Refining a minibinder against a bacterial alpha/beta fold hydrolase

The target was a bacterial alpha/beta fold hydrolase, or possibly one domain of it. Its binding site was a largely hydrophobic surface formed by several helices, an N-terminal strand and nearby loops. Every structure and outcome described here was computed, and none came from an experiment.

Target sequence: MLGLSLGGVVAQWLGIHVPERVDRLVLSNTAAYLGPANQWDRPILELLEAPDMQGTAETFLNNWFPAHMLRGDNEVVEGFRRTLLATRREGVAGSWAAVRDVDQRRTAALIQNPTLVIAGEHDTVTSADHGKELAATVPGARLTVLPTVHMANVEGQTEFLAAVVAFLAEGA

Starting minibinder: SFDIFSEDFIEKFFRFHEVFEEVAKEKGLSKPLLDFFKELARFIDSDLSDEEFEEFLKELAEEIKNS

Co-folded model of the target and the binder:
């Protein structure tokens, strides 16, 4: 099971509550906790009140990618832009509310599945410290920190793939 | 309402991963991995109905196969 960001929060929940349905966990650029919850209420309201998704999409892209990728005519970044512009703000607001309300800092210790945590050194959405804390909480988890922002699989594709393949091969 | 821990959402999350795993077996991990996180974000943020989700999975498999 591979999860990144909010997908990583869902993957943690699976390891906590339905570990028999999961083999190995790769938890990339994620966290057990992004609270306190009250810090999310204003950003959620501002999202719902925005005139369209254009400003929101630019904010996400600036948080997700380094400046040099944003300056270029990068096909992968443009793919993410198109996806963000097509996303309903209500869906994004729902995702942010889920992030606001989740706290797996204690329950992540119940995860028994073999786990690799991947963090971005320069990630400002889900920091390397969030990844360190998650790896320290999950029994036997390993930590790999890549010199990337939030989309480690795109920015550091070669190193990301090598870490994932090596980890999955150990279960074979 | 949108609940990422509902039984319905969790089953869709597993089905999404099954499509990824099948394509990775055919194509290797490099290409599917680039598309995976983009499409995972789209799936999670879209709060899809059952019918929309089935269409999403069909389009996802075709996009990865053709890329």

The starting design, which served as the first lead, met the target through its N-terminal loop, its first two helices and the loops flanking helix 2. Each variant was made from the current lead and compared with it.

1. F2D/L29G/S46D/S49D changed the binder's loops. F2 had rested on target G94 and S95, L29 on target L161, and the S46 backbone had hydrogen-bonded to target R88; S49 had no regular partner. Predicted affinity fell. The variant could not be placed reliably, so the loss of hydrophobic side chains was only a possible cause.

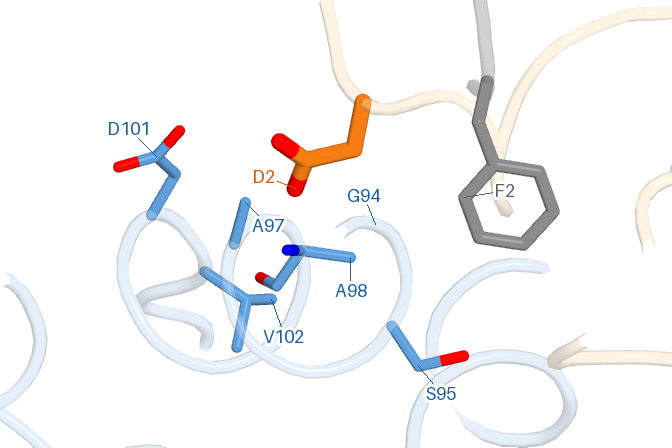
F2D, overlaid on the lead's pose near target G94 and S95, with the old side chain gray, the new one orange and target residues blue. Here and below, any dashes link polar atoms that lie close in one sampled model; the text counts only contacts that most of the models share.

2. F2Y/F13I/F37Y replaced F2 along with F13, which lay against target M1, G7, V10 and L14, and F37, which met target L2, L4, N153 and F160. Predicted affinity dropped, and the binding mode was uncertain. A lost ring or an added hydroxyl may have suited these mostly nonpolar patches poorly.

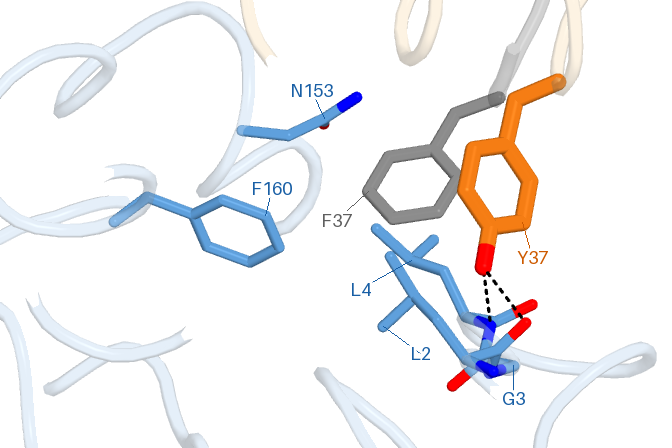
F37Y among target L2, L4, N153 and F160.

3. In F20L/S30E, F20 had lacked a lasting contact, while the S30 backbone had hydrogen-bonded to target Q157. The pair lowered predicted affinity, with no dependable structure to explain why.

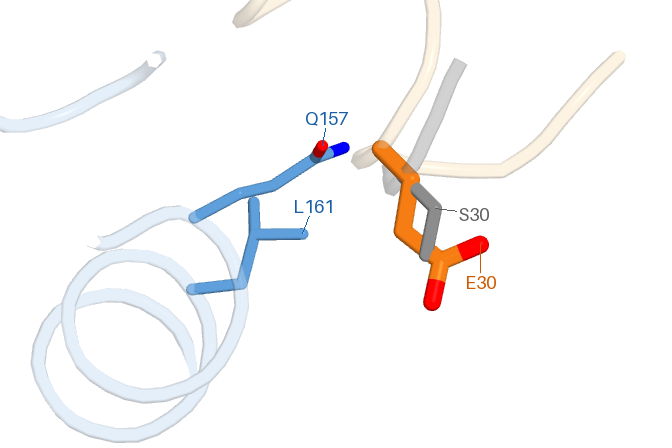
S30E beside target Q157 and L161.

4. F13L/L29S altered the helix 1 ring beside target V10 and L14 and the loop leucine on target L161. Predicted affinity declined. The arrangement was unresolved, though both substitutions plausibly left less hydrophobic surface to bury.

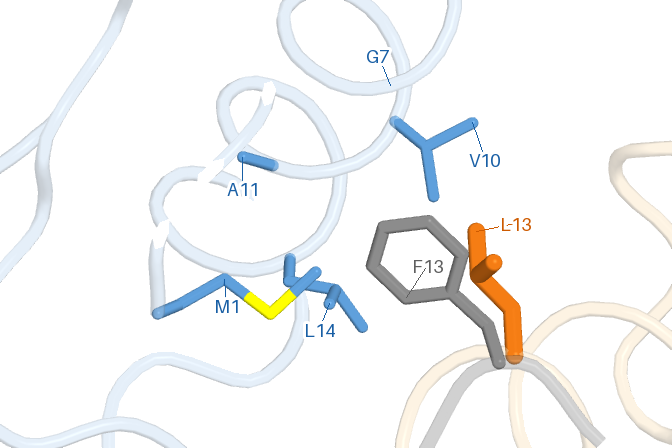
F13L with target M1, G7, V10 and L14.

5. F2L/F5L/E11Y/L29M revisited F2 and L29, and also changed F5, which touched target W13 and V102, and E11, which formed a salt bridge with target R21. Predicted affinity fell. No trustworthy placement emerged, but tyrosine cannot preserve that charge pair, which may have contributed.

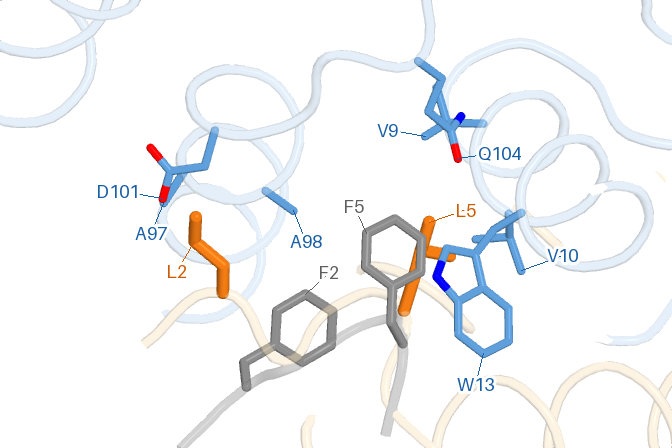
F5L and F2L, overlaid on the lead's pose near target V10, W13 and A98.

6. F5L/L34Y/K38R/L40I combined a change at F5 with substitutions in helix 2. There L34 had contacted target V154 and Q157, K38 had leaned on target F80, and L40 had grazed target L4 and G7. The result was lower predicted affinity, and the modelled complex was too uncertain to suggest a cause.

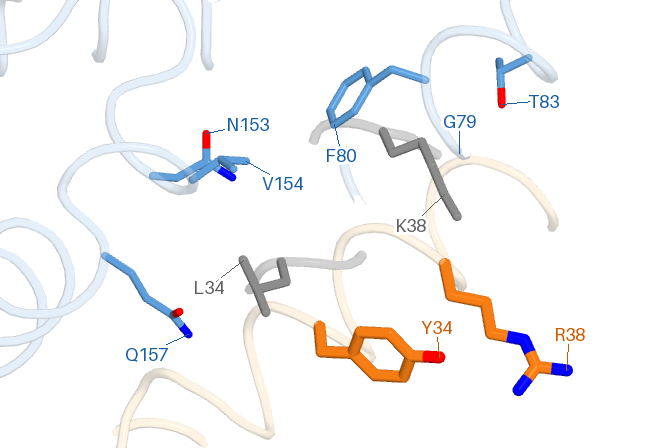
L34Y and K38R, overlaid on the lead's pose near target F80, V154 and Q157.

7. S30E/L34N/I44L/D45F changed S30 and L34, both next to target Q157, I44 on target L6, and D45, hydrogen-bonded to target S95. Predicted affinity rose, and this variant became the current lead. F45 nestled among target F60, W64, L84, T87, V92 and S95. L44 stayed on target L6 and added a backbone hydrogen bond to target S95. N34 and the E30 backbone bonded to target Q157, and E30 also touched target L161. Exchanging a charge for a ring in an aromatic, nonpolar pocket was a likely benefit, although it was not tested alone.

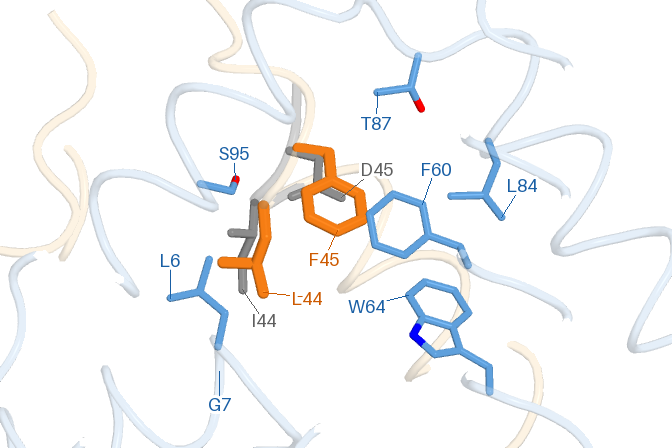
D45F and I44L with target L6, F60, W64, L84 and S95.

8. In F14I/K38M/E39F/A41V, F14 had covered target M1, L14, R21 and V22, and K38 target G79 and F80; E39 and A41 had no regular partners. Predicted affinity increased, and all four were carried forward. V41 reached target W64 and F80, M38 kept the lysine's contacts, and F39 remained unengaged. I14 retained only target L14 and R21, and N34 lost its hydrogen bond. Extra nonpolar packing against the target's rings may have outweighed those losses.

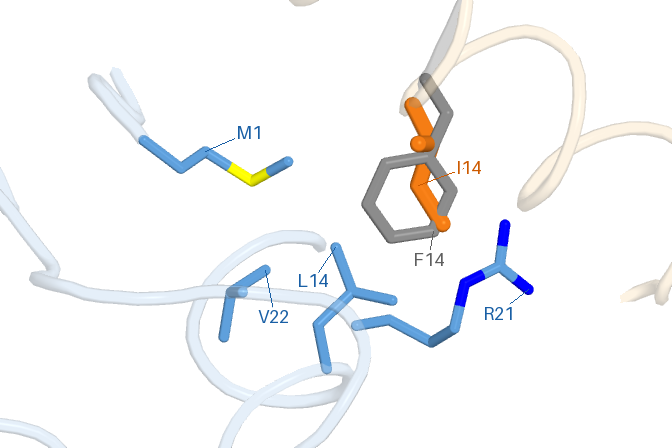
F14I near target M1, L14, R21 and V22.

9. D8K/I10L/H17Q/I64L involved I10, on target W13 and L14, and H17, which touched target M1 and hydrogen-bonded to the target L2 backbone. D8 and I64 made no lasting contact. Predicted affinity rose, giving a new lead. L10 and Q17 preserved those interactions, while I4 shifted from target V10 to D101 and V102, F5 traded target V102 for L6, and F2 left target G94. These rearrangements did not clearly explain the gain.

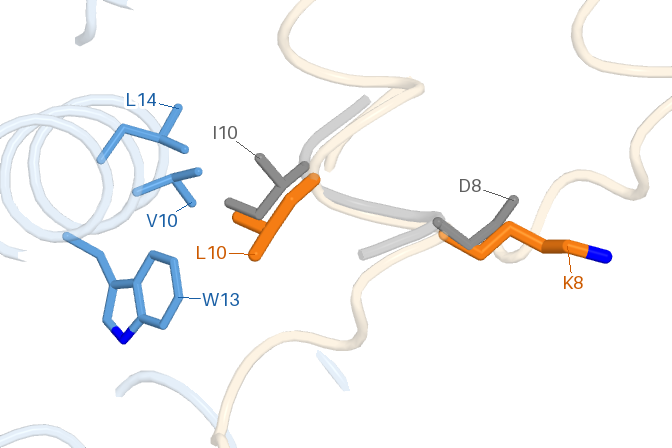
I10L and D8K with target V10, W13 and L14.

10. F5H/E30K/F36Y/F45L changed F5, then against target L6, V9, V10, W13 and A98, as well as E30 on target L161, F36 on target L2, and F45 in its pocket. Predicted affinity fell sharply. The binder shifted, putting H5 on target L4, Y36 on target G94 and L45 on target L14, with K30 left free. Removing two phenylalanine anchors together may have unseated it.

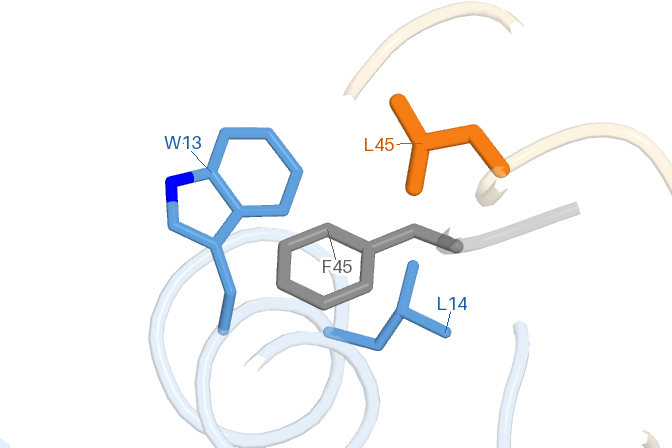
F45L near target W13 and L14, with the lead overlaid on the variant's pose.

11. I4L/F36R replaced the isoleucine on target A98, D101 and V102 and the phenylalanine on target L2. A large fall in predicted affinity followed. L4 moved to target L6 and A98, and F5 lost target L6, V9 and V10 while gaining V102. R36 hydrogen-bonded to the target L2 backbone but lay against nonpolar target L2 and L4. The cost could have come from that charge, the disturbed loop, or both.

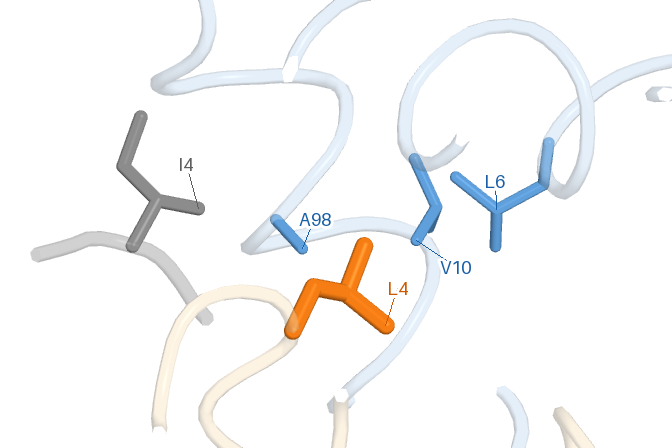
I4L near target L6, V10 and A98, with the lead overlaid on the variant's pose.

12. L10G/E30N/L33F/L44M changed L10 on target W13 and L14, E30 on target L161, L33 on target F160, and L44 on target L6 and S95. Predicted affinity went down. F33 added target L2 and L161, and M44 added target G7, but G10 only brushed target L14. Glycine removes packing and tends to destabilize helices, which may have outweighed the additions.

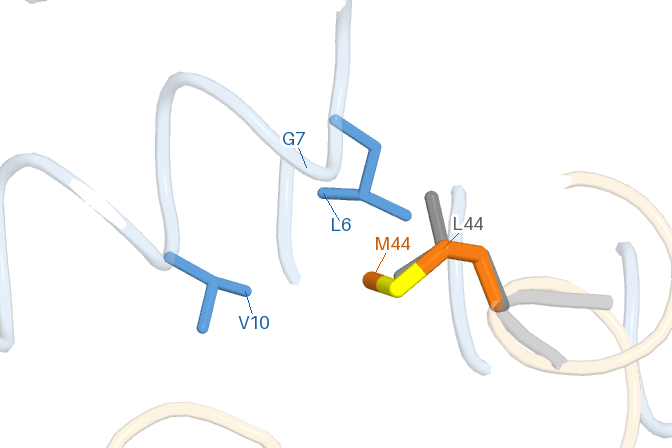
L44M beside target L6, G7 and V10.

13. In V23A/L40M, V23 had no consistent contact and L40 had only skimmed target L4. Predicted affinity rose, and both were kept. M40 reached target G3, perhaps because its longer, flexible side chain could approach the strand, although A23 might also have contributed.

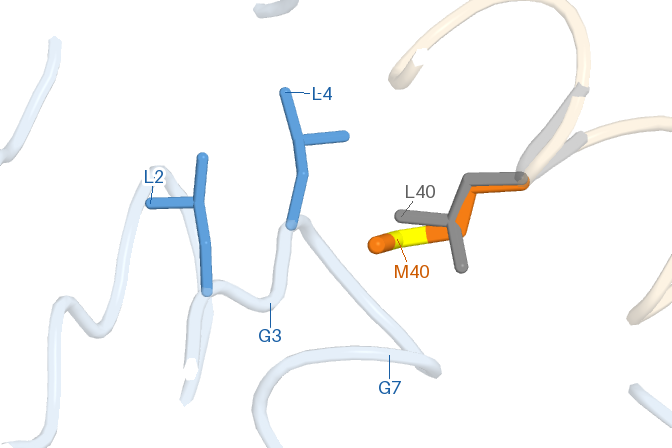
L40M with target L2, G3, L4 and G7.

14. F16V/F20L/S49T changed F20, by then resting on target L2, and two residues without regular partners. With a rise in predicted affinity, this became the current lead. L20 scarcely reached target L2, F36 lost that residue, and M40 lost target G3, so the contacts did not account for the gain. F20L, like S30E, had now appeared in both a losing and a winning combination.

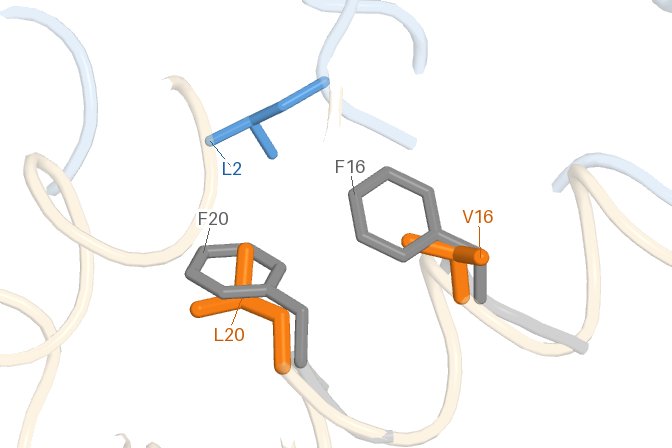
F20L and F16V with target L2.

15. I4G/L29S/E30Y/L44I altered I4, then on target W13, A98, D101 and V102, and L29, loosely beside the helix bearing target L161. E30 had touched that leucine, and L44 target L6 and S95. Predicted affinity fell. G4 merely grazed target W13 and S29 made no lasting contact, while Y30 found target V165 and L168. I44 kept its predecessor's interactions, but F45 lost target W64. Weaker packing at the N-terminal loop or in the pocket was a plausible cause.

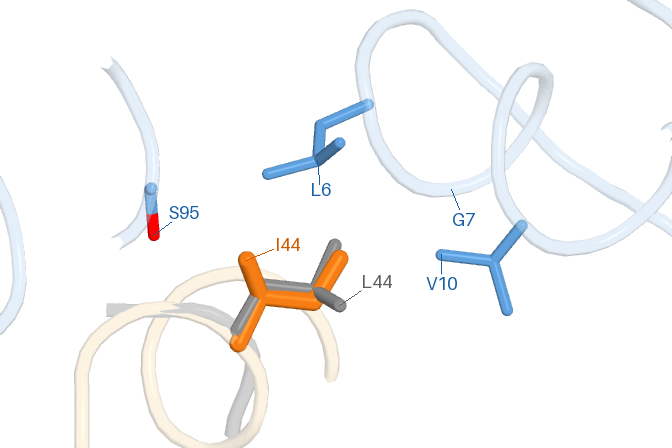
L44I among target L6, G7, V10 and S95.

16. Of the residues changed in E22K/M38K/L48F/A61K, only M38 had regularly touched the target, at G79 and F80. Predicted affinity held about level, and the current lead stayed. K38 made the same contacts, suggesting that lysine's hydrocarbon stem could stand in for methionine.

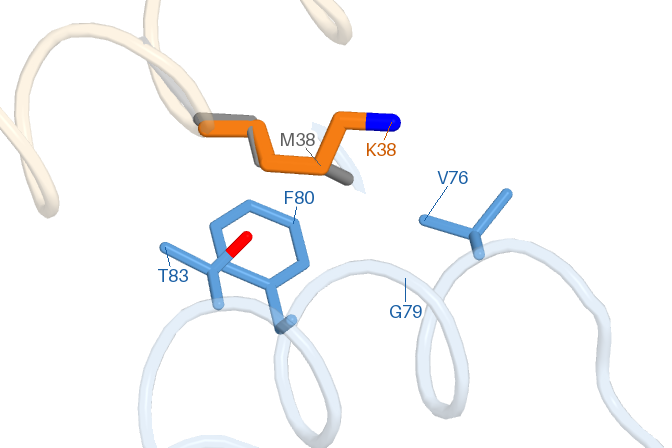
M38K near target V76, G79, F80 and T83.

17. I4M/E30K/L33V/F45H changed I4 beside target A98 and V102, E30 on target L161, L33 on target F160, and the pocket residue F45. Predicted affinity decreased. H45 hydrogen-bonded to target S95 and retained target V92 but lost the rest of the pocket. M4 moved toward target L6 and V10, while K30 and V33 made only glancing contact. The new hydrogen bond probably could not repay the lost hydrophobic packing.

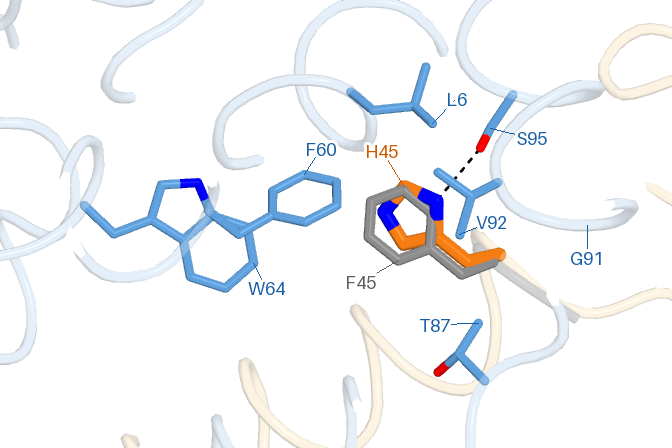
F45H with target F60, W64, T87, V92 and S95.

Variant 14 was the best design overall, carrying the substitutions from variants 7, 8, 9, 13 and 14. Its predicted affinity was far above that of the starting design, and its interface was modelled with confidence.

Final minibinder: SFDIFSEKFLEKFIRVQEVLEEAAKEKGLEKPLNDFFMFMVRFLFSDLTDEEFEEFLKELAEELKNS

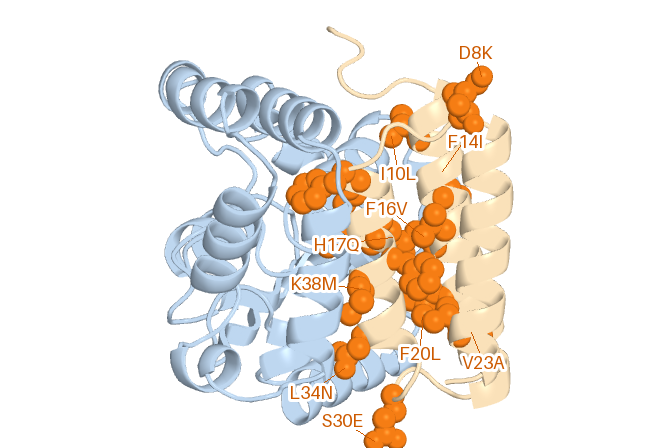
The final complex, with the target pale blue, the binder pale orange and side chains that differ from the start as orange spheres.

The predictions favored a broad hydrophobic binder face, although substitutions always came in groups, so each position's preference remained an inference. On helix 2, they favored phenylalanine at 45 in the pocket lined by target F60, W64 and L84, supported by aliphatic V41 and L44, with F37 and L33 against target F160. On the other side, nonpolar I4, F5, F9, L10, F13 and I14 covered the target helix bearing V10, W13 and L14. The favored design also kept an acid at 11 for target R21, a hydrogen-bonding side chain at 17 for the target L2 backbone, and a backbone bond from position 44 to target S95. Position 38 appeared to accept methionine or lysine.

The predictions disfavored combinations that put glycine at binder positions 4 or 10, replaced the phenylalanines at 5, 13, 37 or 45, or brought arginine to 36 beside the target's nonpolar strand.